The starting design is a 63-residue helical minibinder set against a DUF7674 domain-containing protein from Gammaproteobacteria.

Target sequence: MNQVSEYVEKLKAFIPEFPDYWSSEDAAFNFGEDSTVHGVFSDFSTLIVEQLASGTLSNGEQLFSFIESVVAKGGEPANAACTCFLENILNRVPGPIDPNSFVPYLGPNSKEFCRGWDKFTGVKTNGL

Starting binder sequence: SKEKMKAIIALKEEIFKLQEQVEQVKKENGLTDEEAPDNPEAGALLTEITTLKIMVVILSKLP

Backbone model:
């Protein structure tokens, strides 16, 4: 199982329909054999942004704990989780996403990244 | 469009590769994060990273 397929399978735990979404025409970042973990996290972030904005995310603590574990290990998956997941959520704050919906779940490595992104963009995300 | 999205992902992947190069330069020269921008090789890489991050922000705002 390659790294892309590995993360599609792992992320299924938080959105059961994610493998079907990733294989559909709605996925923006599935480039077939040229796909990367960055693309996987980008398409996953689209679905999580929708759930955060609509208040329907049910597994927030478990999801952001998993993201923290990925970020803490470093390497390409950590970079993808930061730039293609956390960053994408931050870019939708404070509208449509209320920072209180996810910031309390962020682990220390995830918070460090998010603070760095706020510093770069000049945005102040409440609770960071 | 899918072309814009491909460009954004390609930029984020290039940023990652450049960040790995900065870490390698830091390791080889015993540099701290505070020292890295003053090293000619790491400093040039960090400048390129900033340029690419700006491009990501600009492309993300385009229709």
């Amino acid at each position: 199982m390659n790294q892309v397929s590995e993360y599609v399978e792992k992320l299924k735990a938080f959105i059961p329909e994610f493998p079907d979404y990733w294989s559909s025409e709605d996925a923006a970042f599935n480039f077939g054999e040229d796909s990367t973990v960055h693309g996987v996290f980008s398409d996953f972030s689209t679905l999580i942004v929708e759930q955060l904005a609509s208040g329907t995310l049910s597994n927030g603590e478990q999801l952001f704990s998993f993201i923290e574990s990925v970020v803490a290990k470093g390497g390409e998956p950590a970079n993808a989780a930061c730039t293609c997941f956390l960053e994408n959520i931050l870019n939708r704050v404070p509208g449509p996403i209320d920072p209180n919906s996810f910031v309390p779940y962020l682990g220390p490595n995830s918070k460090e990244f998010c603070r760095g992104w706020d510093k770069f963009t000049g945005v102040k995300t409440n609770g960071l | 469009s899918k072309e814009k999205m491909k460009a954004i992902i390609a930029l984020k992947e290039e940023i990652f590769k450049l960040q790995e190069q900065v870490e390698q330069v830091k390791k080889e020269n015993g540099l701290t994060d505070e020292e890295a921008p003053d090293n000619p090789e790491a400093g040039a890489l960090l400048t390129e990273i900033t340029t690419l991050k700006i491009m990501v922000v600009i492309l993300s705002k385009l229709p």

All structures and binding outcomes here come from computational prediction, not from measurement.

The binder's first helix supplies most of the interface. Its Met5, Lys6 and Ile9 lie against a target loop carrying Phe29 and Phe31, while its Lys12, Glu13, Phe16 and Gln19 meet the surface around target His38, Asn79 and Glu87. From the third helix, Lys53 and Val57 reach target Phe120 and Trp117. Each step makes substitutions in the baseline, the best binder so far.

## Step 1: F16V and Q19I

Binder Phe16 rests on target Gly75, Glu76 and Asn79, and binder Gln19 hydrogen-bonds to that asparagine. What happens with F16V and Q19I?

Prediction: The pair is predicted to destabilize the complex greatly, and no reliable pose emerges. Losing the broad ring, the hydrogen bond or both could be responsible.

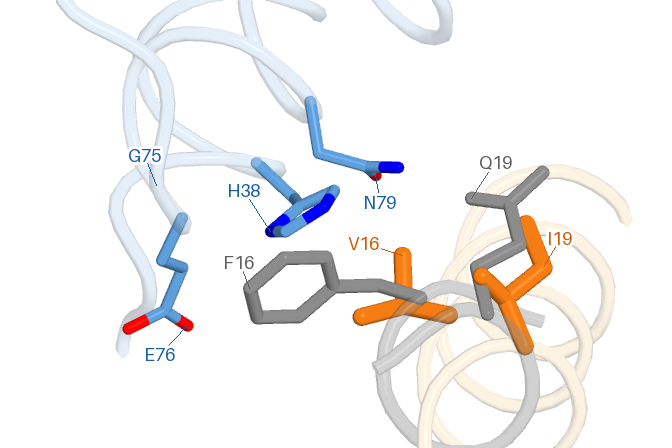
F16V and Q19I beside target His38, Gly75, Glu76 and Asn79, with old side chains in gray, new ones in orange and target residues in blue. Here and below, any dashes link polar atoms that lie close in one sampled model; the description keeps to bonds found in a majority of the models.

## Step 2: E13A and I54V

Binder Glu13 hydrogen-bonds to target Thr36 and lies against His38, while Ile54, on the binder's third helix, grazes target Phe120. What do E13A and I54V do?

Prediction: Together they are expected to destabilize the complex. Ala13 has no lasting target contact, whereas Val54 still grazes Phe120, so the missing glutamate is the likelier cause.

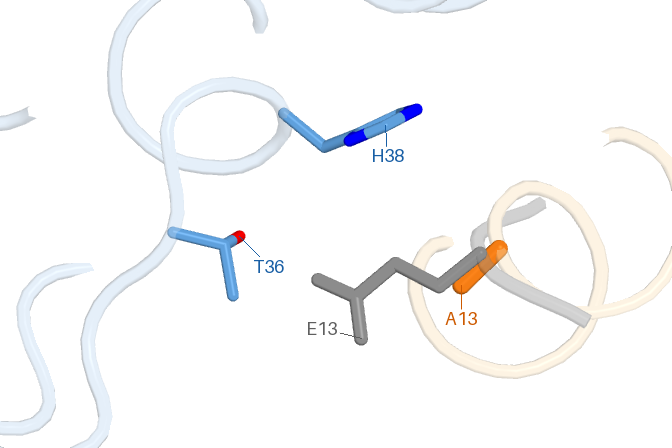
E13A beside target Thr36 and His38.

## Step 3: K53W

Binder Lys53 leans on target Phe120. How does a large aromatic side chain, K53W, fare there?

Prediction: Tryptophan is predicted to destabilize the complex, leaving the binder's placement uncertain. Its rigid rings may fit poorly where lysine can bend.

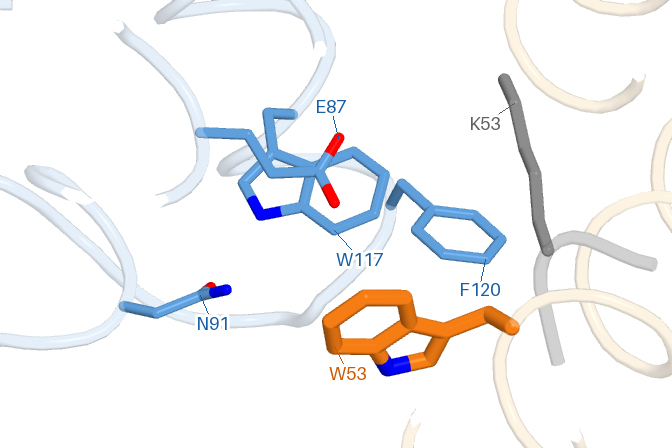
K53W with target Glu87, Asn91, Trp117 and Phe120.

## Step 4: K12E and K53A

Binder Lys12 forms a salt bridge with target Glu87 and hydrogen-bonds to Asn88 and the Thr83 backbone. What if K12E accompanies K53A, which shortens the lysine on target Phe120?

Prediction: Severe destabilization is predicted, with no dependable pose. Glu12 would plausibly repel target Glu87, though the two substitutions' effects cannot be separated.

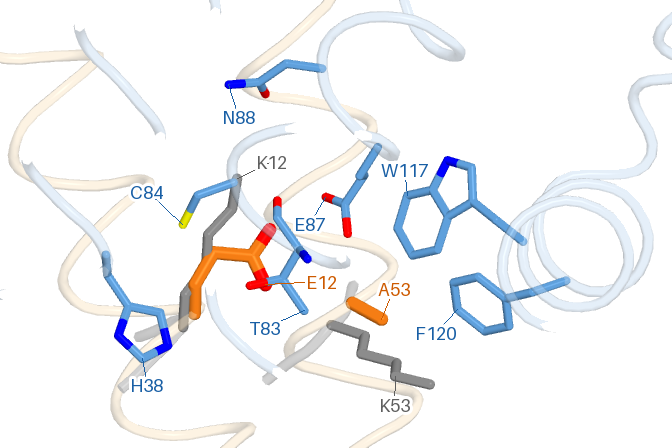
K12E and K53A with target Thr83, Glu87, Asn88 and Phe120.

## Step 5: K6R and S60N

Binder Lys6 touches target Phe31, while Ser60, on the binder's third helix, has no regular partner. What follows from K6R and S60N?

Prediction: These substitutions are predicted to stabilize the complex, and both enter the baseline. Arg6 stays on target Phe31, Asn60 brushes target Asn91, and binder Phe16 gains contact with target His38. Arginine's flat charged group may suit an aromatic neighbour, but either substitution could supply the gain.

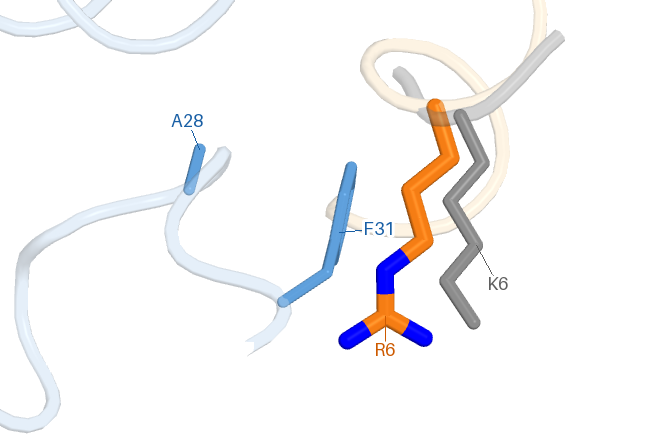
K6R near target Ala28 and Phe31.

## Step 6: E13F and N60H

Binder Glu13 engages target Thr36 and His38, and binder Asn60 just reaches target Asn91. How do E13F and N60H compare?

Prediction: The combination is expected to destabilize the complex strongly. His60 hydrogen-bonds to Asn91, but Phe13 keeps only the His38 contact. As in step 2, losing the bond to Thr36 may be costly.

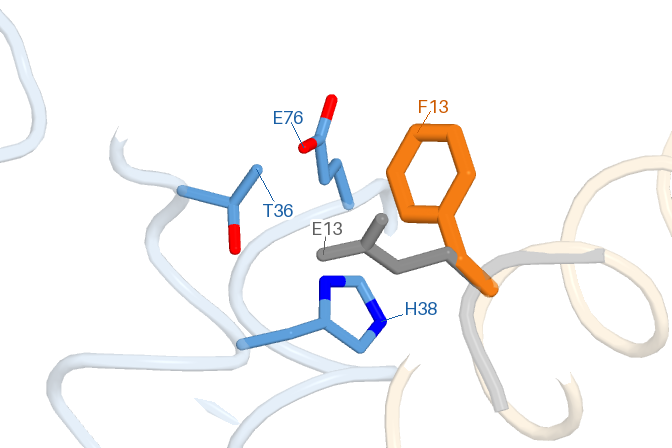
E13F with target Thr36, His38 and Glu76.

## Step 7: K53M

What if K53M removes the charge from the binder side chain lying on target Phe120?

Prediction: Computed stability is essentially unchanged, so the baseline keeps Lys53. Met53 touches target Trp117 as well as Phe120, which suggests that a flexible chain serves here with or without a charge.

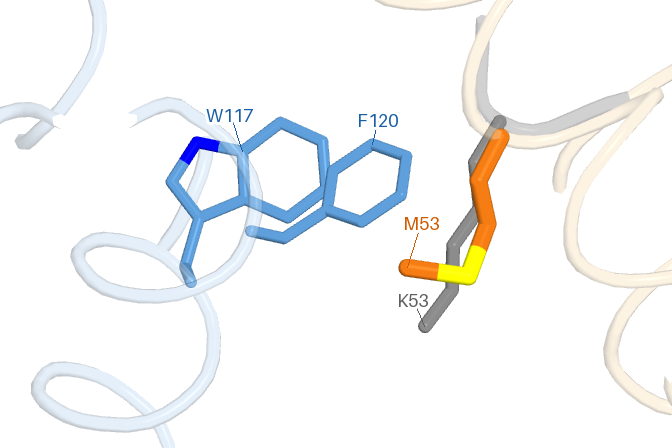
K53M beside target Trp117 and Phe120.

## Step 8: F16Q

Binder Phe16 now covers target His38, Gly75, Glu76 and Asn79. What does F16Q do alone?

Prediction: It is predicted to destabilize the complex sharply. Gln16 retains Glu76 and Asn79 but loses His38 and Gly75, probably because a slim polar chain cannot replace the ring's broad face.

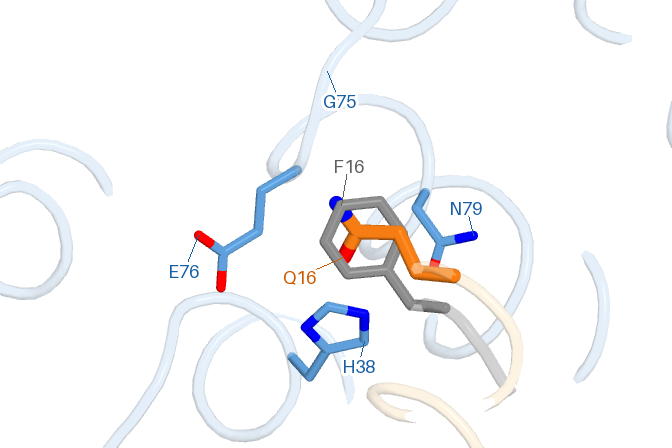
F16Q among target His38, Gly75, Glu76 and Asn79.

## Step 9: E13Q and F16I

Binder Glu13 bonds to target Thr36, and both it and binder Phe16 touch target His38. What comes of E13Q with F16I?

Prediction: A large loss of stability is predicted, and no trustworthy pose is available to explain it. Branched isoleucine may be a poor substitute for a flat ring, though neutralizing Glu13 could also contribute.

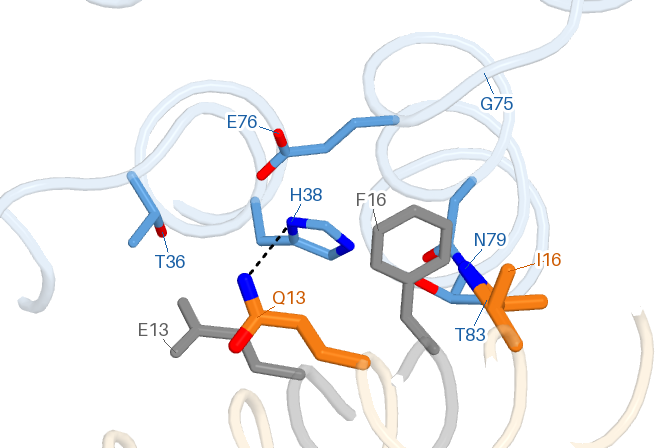
F16I and E13Q near target Thr36, His38, Glu76 and Asn79.

## Step 10: K53F

K53F puts a single aromatic ring where binder Lys53 meets target Phe120. How does the complex respond?

Prediction: Phenylalanine is predicted to destabilize it greatly, and the binder finds no convincing placement. Since the larger tryptophan costs less and methionine is tolerated, shape and rigidity seem more relevant than size alone.

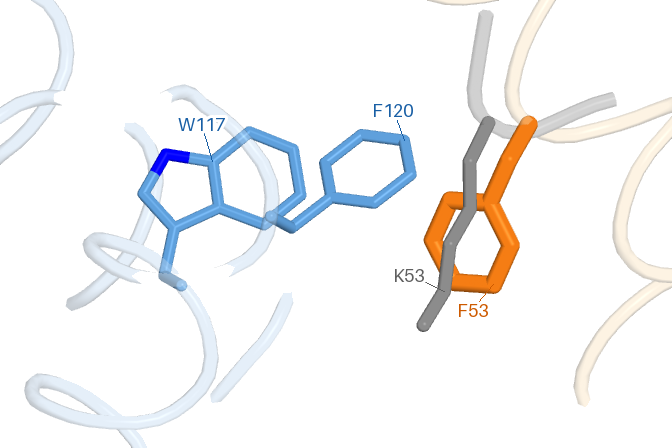
K53F beside target Trp117 and Phe120.

## Step 11: V57E

Binder Val57 nestles against target Trp117 and Phe120. What is the effect of V57E?

Prediction: The substitution is expected to destabilize the complex. Glu57 loses Trp117 and only skims Phe120, probably because a carboxylate prefers water to this nonpolar patch.

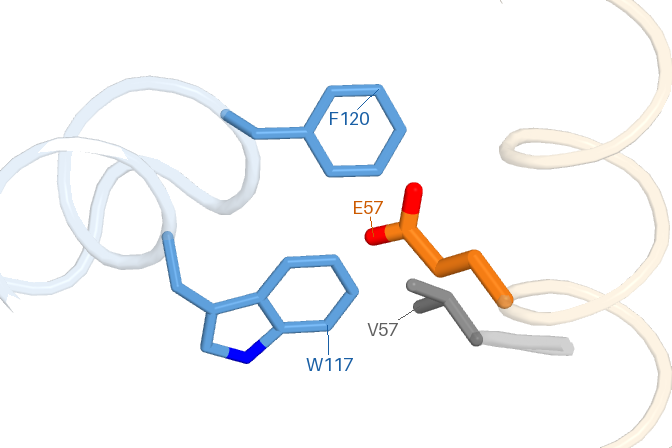
V57E with target Trp117 and Phe120.

## Step 12: I9Q and D38G

Binder Ile9 sits on target Phe29 and His38, while Asp38, on the binder's second helix, has no consistent target contact. What about I9Q with D38G?

Prediction: The pair is predicted to stabilize the complex and joins the baseline. Gln9 keeps both contacts and adds hydrogen bonds to target Ser42 and the His38 backbone. Binder Arg6 gains target Phe29 and a bond to the Ala28 backbone, while binder Phe16 loses target Gly75. The new hydrogen bonds are a plausible explanation, although D38G may contribute.

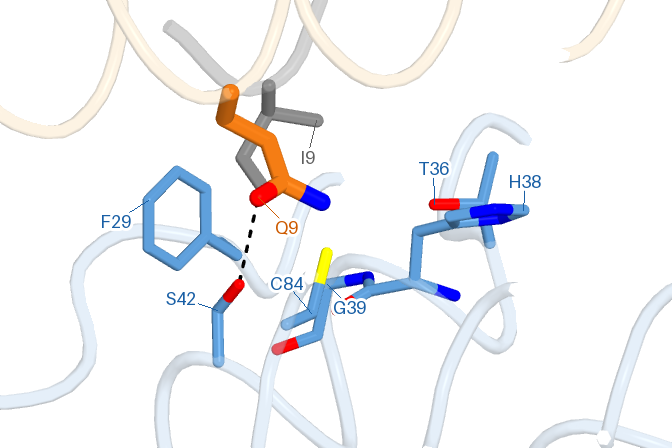
I9Q near target Phe29, His38 and Ser42.

## Step 13: F16Q

In this baseline, binder Phe16 touches target His38, Glu76 and Asn79. How does F16Q fare in that setting?

Prediction: Strong destabilization is again predicted. Gln16 holds only Asn79, suggesting that the bonds gained nearby cannot replace the ring's packing.

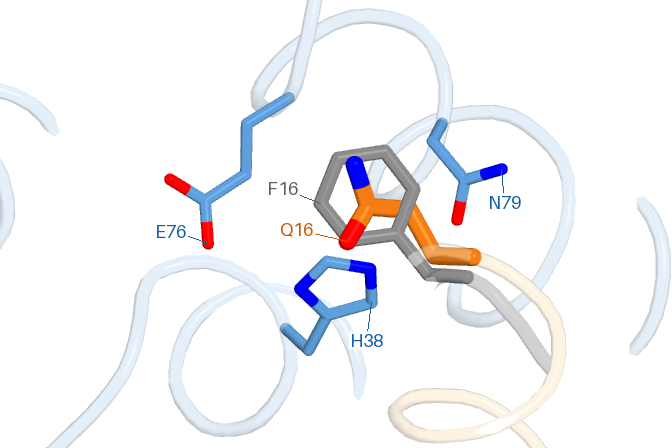
F16Q beside target His38, Glu76 and Asn79.

## Step 14: K12Y and I54T

Binder Lys12 engages target Thr83, Cys84, Glu87 and Asn88, and binder Ile54 skims target Phe120. What do K12Y and I54T bring?

Prediction: They are expected to destabilize the complex severely, with the pose left unresolved. Tyrosine cannot form lysine's salt bridge, a likely cause, though I54T is not tested alone.

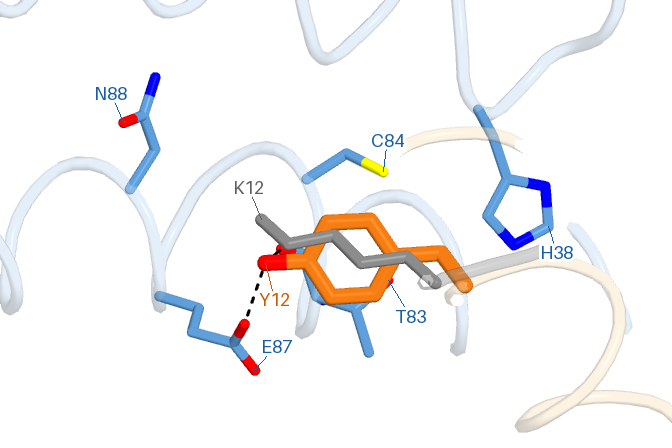
K12Y among target Thr83, Cys84, Glu87 and Asn88.

## Step 15: F16K

Binder Phe16 lies against target His38, Asn79 and the acidic Glu76. What does a positive charge, F16K, do here?

Prediction: Lysine is predicted to destabilize the complex. Lys16 keeps His38 and Asn79 and forms a salt bridge with Glu76. However, binder Gln9 loses target His38, binder Glu13 loses its bond to target Thr36, and binder Glu20 sits near the like-charged Glu76. The salt bridge seems to compensate only partly for the ring.

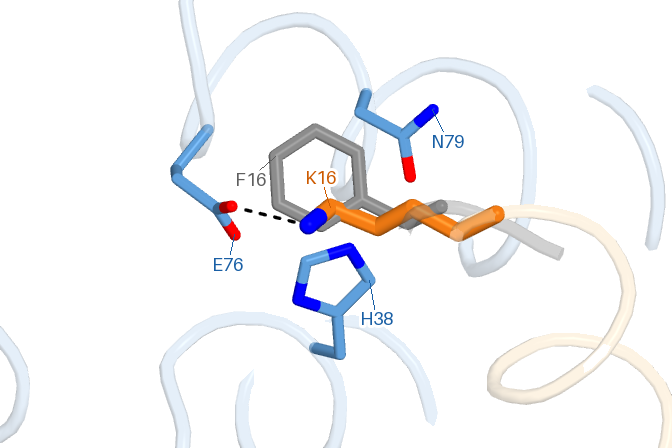
F16K with target His38, Glu76 and Asn79.

## Step 16: F16E and N60H

F16E places an acid on that same patch, and N60H replaces the binder asparagine near target Asn91. What results?

Prediction: Modelled stability falls steeply. His60 hydrogen-bonds to target Asn88 and Asn91, but Glu16 scarcely reaches target His38 and Asn79. Binder Gln9 and Glu13 lose their bonds to target His38 and Thr36, respectively. Loss of the ring, perhaps with repulsion from target Glu76, probably outweighs anything His60 adds.

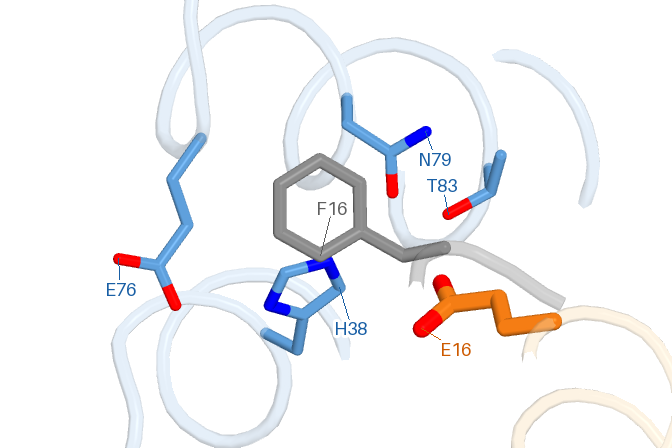
F16E near target His38, Glu76, Asn79 and Thr83.

## Step 17: Q9T

Binder Gln9 touches target Phe29 and His38 and bonds to Ser42 and the His38 backbone. What happens when Q9T shortens it?

Prediction: Threonine is predicted to stabilize the complex and is carried forward. Thr9 gives up the backbone bond but keeps the other contacts. Binder Lys2 gains a bond to the target's Asp26 backbone, and binder Arg6 and Phe16 settle against target Ala28 and Gly75, respectively. A compact polar residue may let the whole helix sit better.

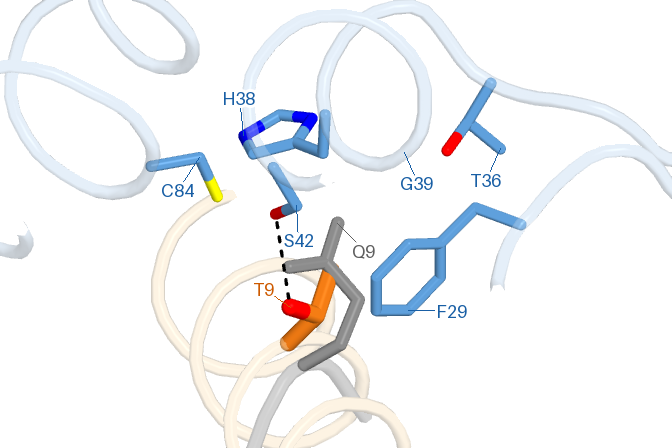
Q9T beside target Phe29, His38 and Ser42.

## Step 18: K12A and I54R

Binder Lys12 retains its bonds to target Thr83, Glu87 and Asn88, and binder Ile54 lightly touches target Phe120. How do K12A and I54R fare?

Prediction: The pair is expected to destabilize the complex, so the baseline stands. Arg54 rests on Phe120 and binder Asn60 on target Asn91, but Ala12 makes only glancing contacts, and binder Arg6 no longer packs against target Ala28. The added packing probably cannot repay the loss of lysine's polar bonds.

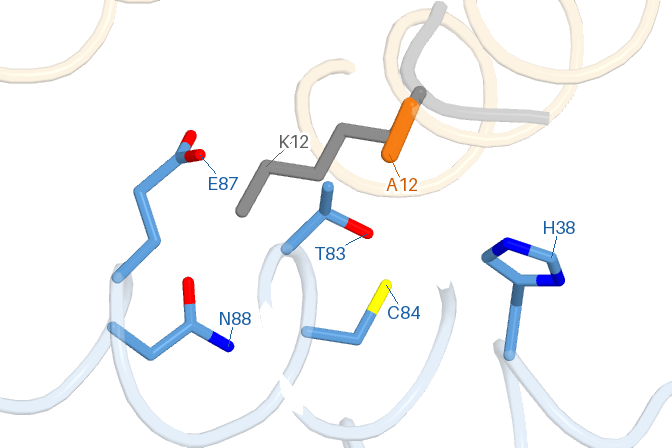
K12A among target Thr83, Cys84, Glu87 and Asn88.

## What does this target want?

The best design carries K6R, I9T, D38G and S60N. It is predicted to form a far more stable complex than the start, with a confidently modelled interface.

Final binder sequence: SKEKMRAITALKEEIFKLQEQVEQVKKENGLTDEEAPGNPEAGALLTEITTLKIMVVILNKLP

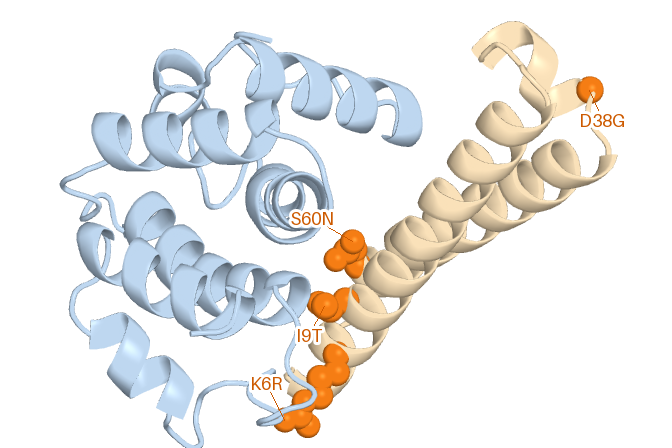
The whole final complex, with the target in pale blue, the binder in pale orange and side chains that differ from the start as orange spheres.

On the binder's first helix, the predictions favor phenylalanine at 16, spread over target His38, Gly75, Glu76 and Asn79, and a compact threonine at 9 that both packs and bonds to target Ser42. They also favor Lys12 facing target Glu87 and Glu13 bonded to target Thr36, although that evidence comes from paired substitutions. Binder Arg6 lies along the target loop and binder Gln19 bonds to target Asn79, but their individual worth is untested, as is that of binder Gly38 and Asn60.

On the third helix, the predictions favor nonpolar valine at 57 and flexible lysine or methionine at 53, against target Trp117 and Phe120. They disfavor aromatic rings at 53, an acid at 57, replacing the ring at 16, and trading the polar bonds at 12 or 13 for extra contacts elsewhere.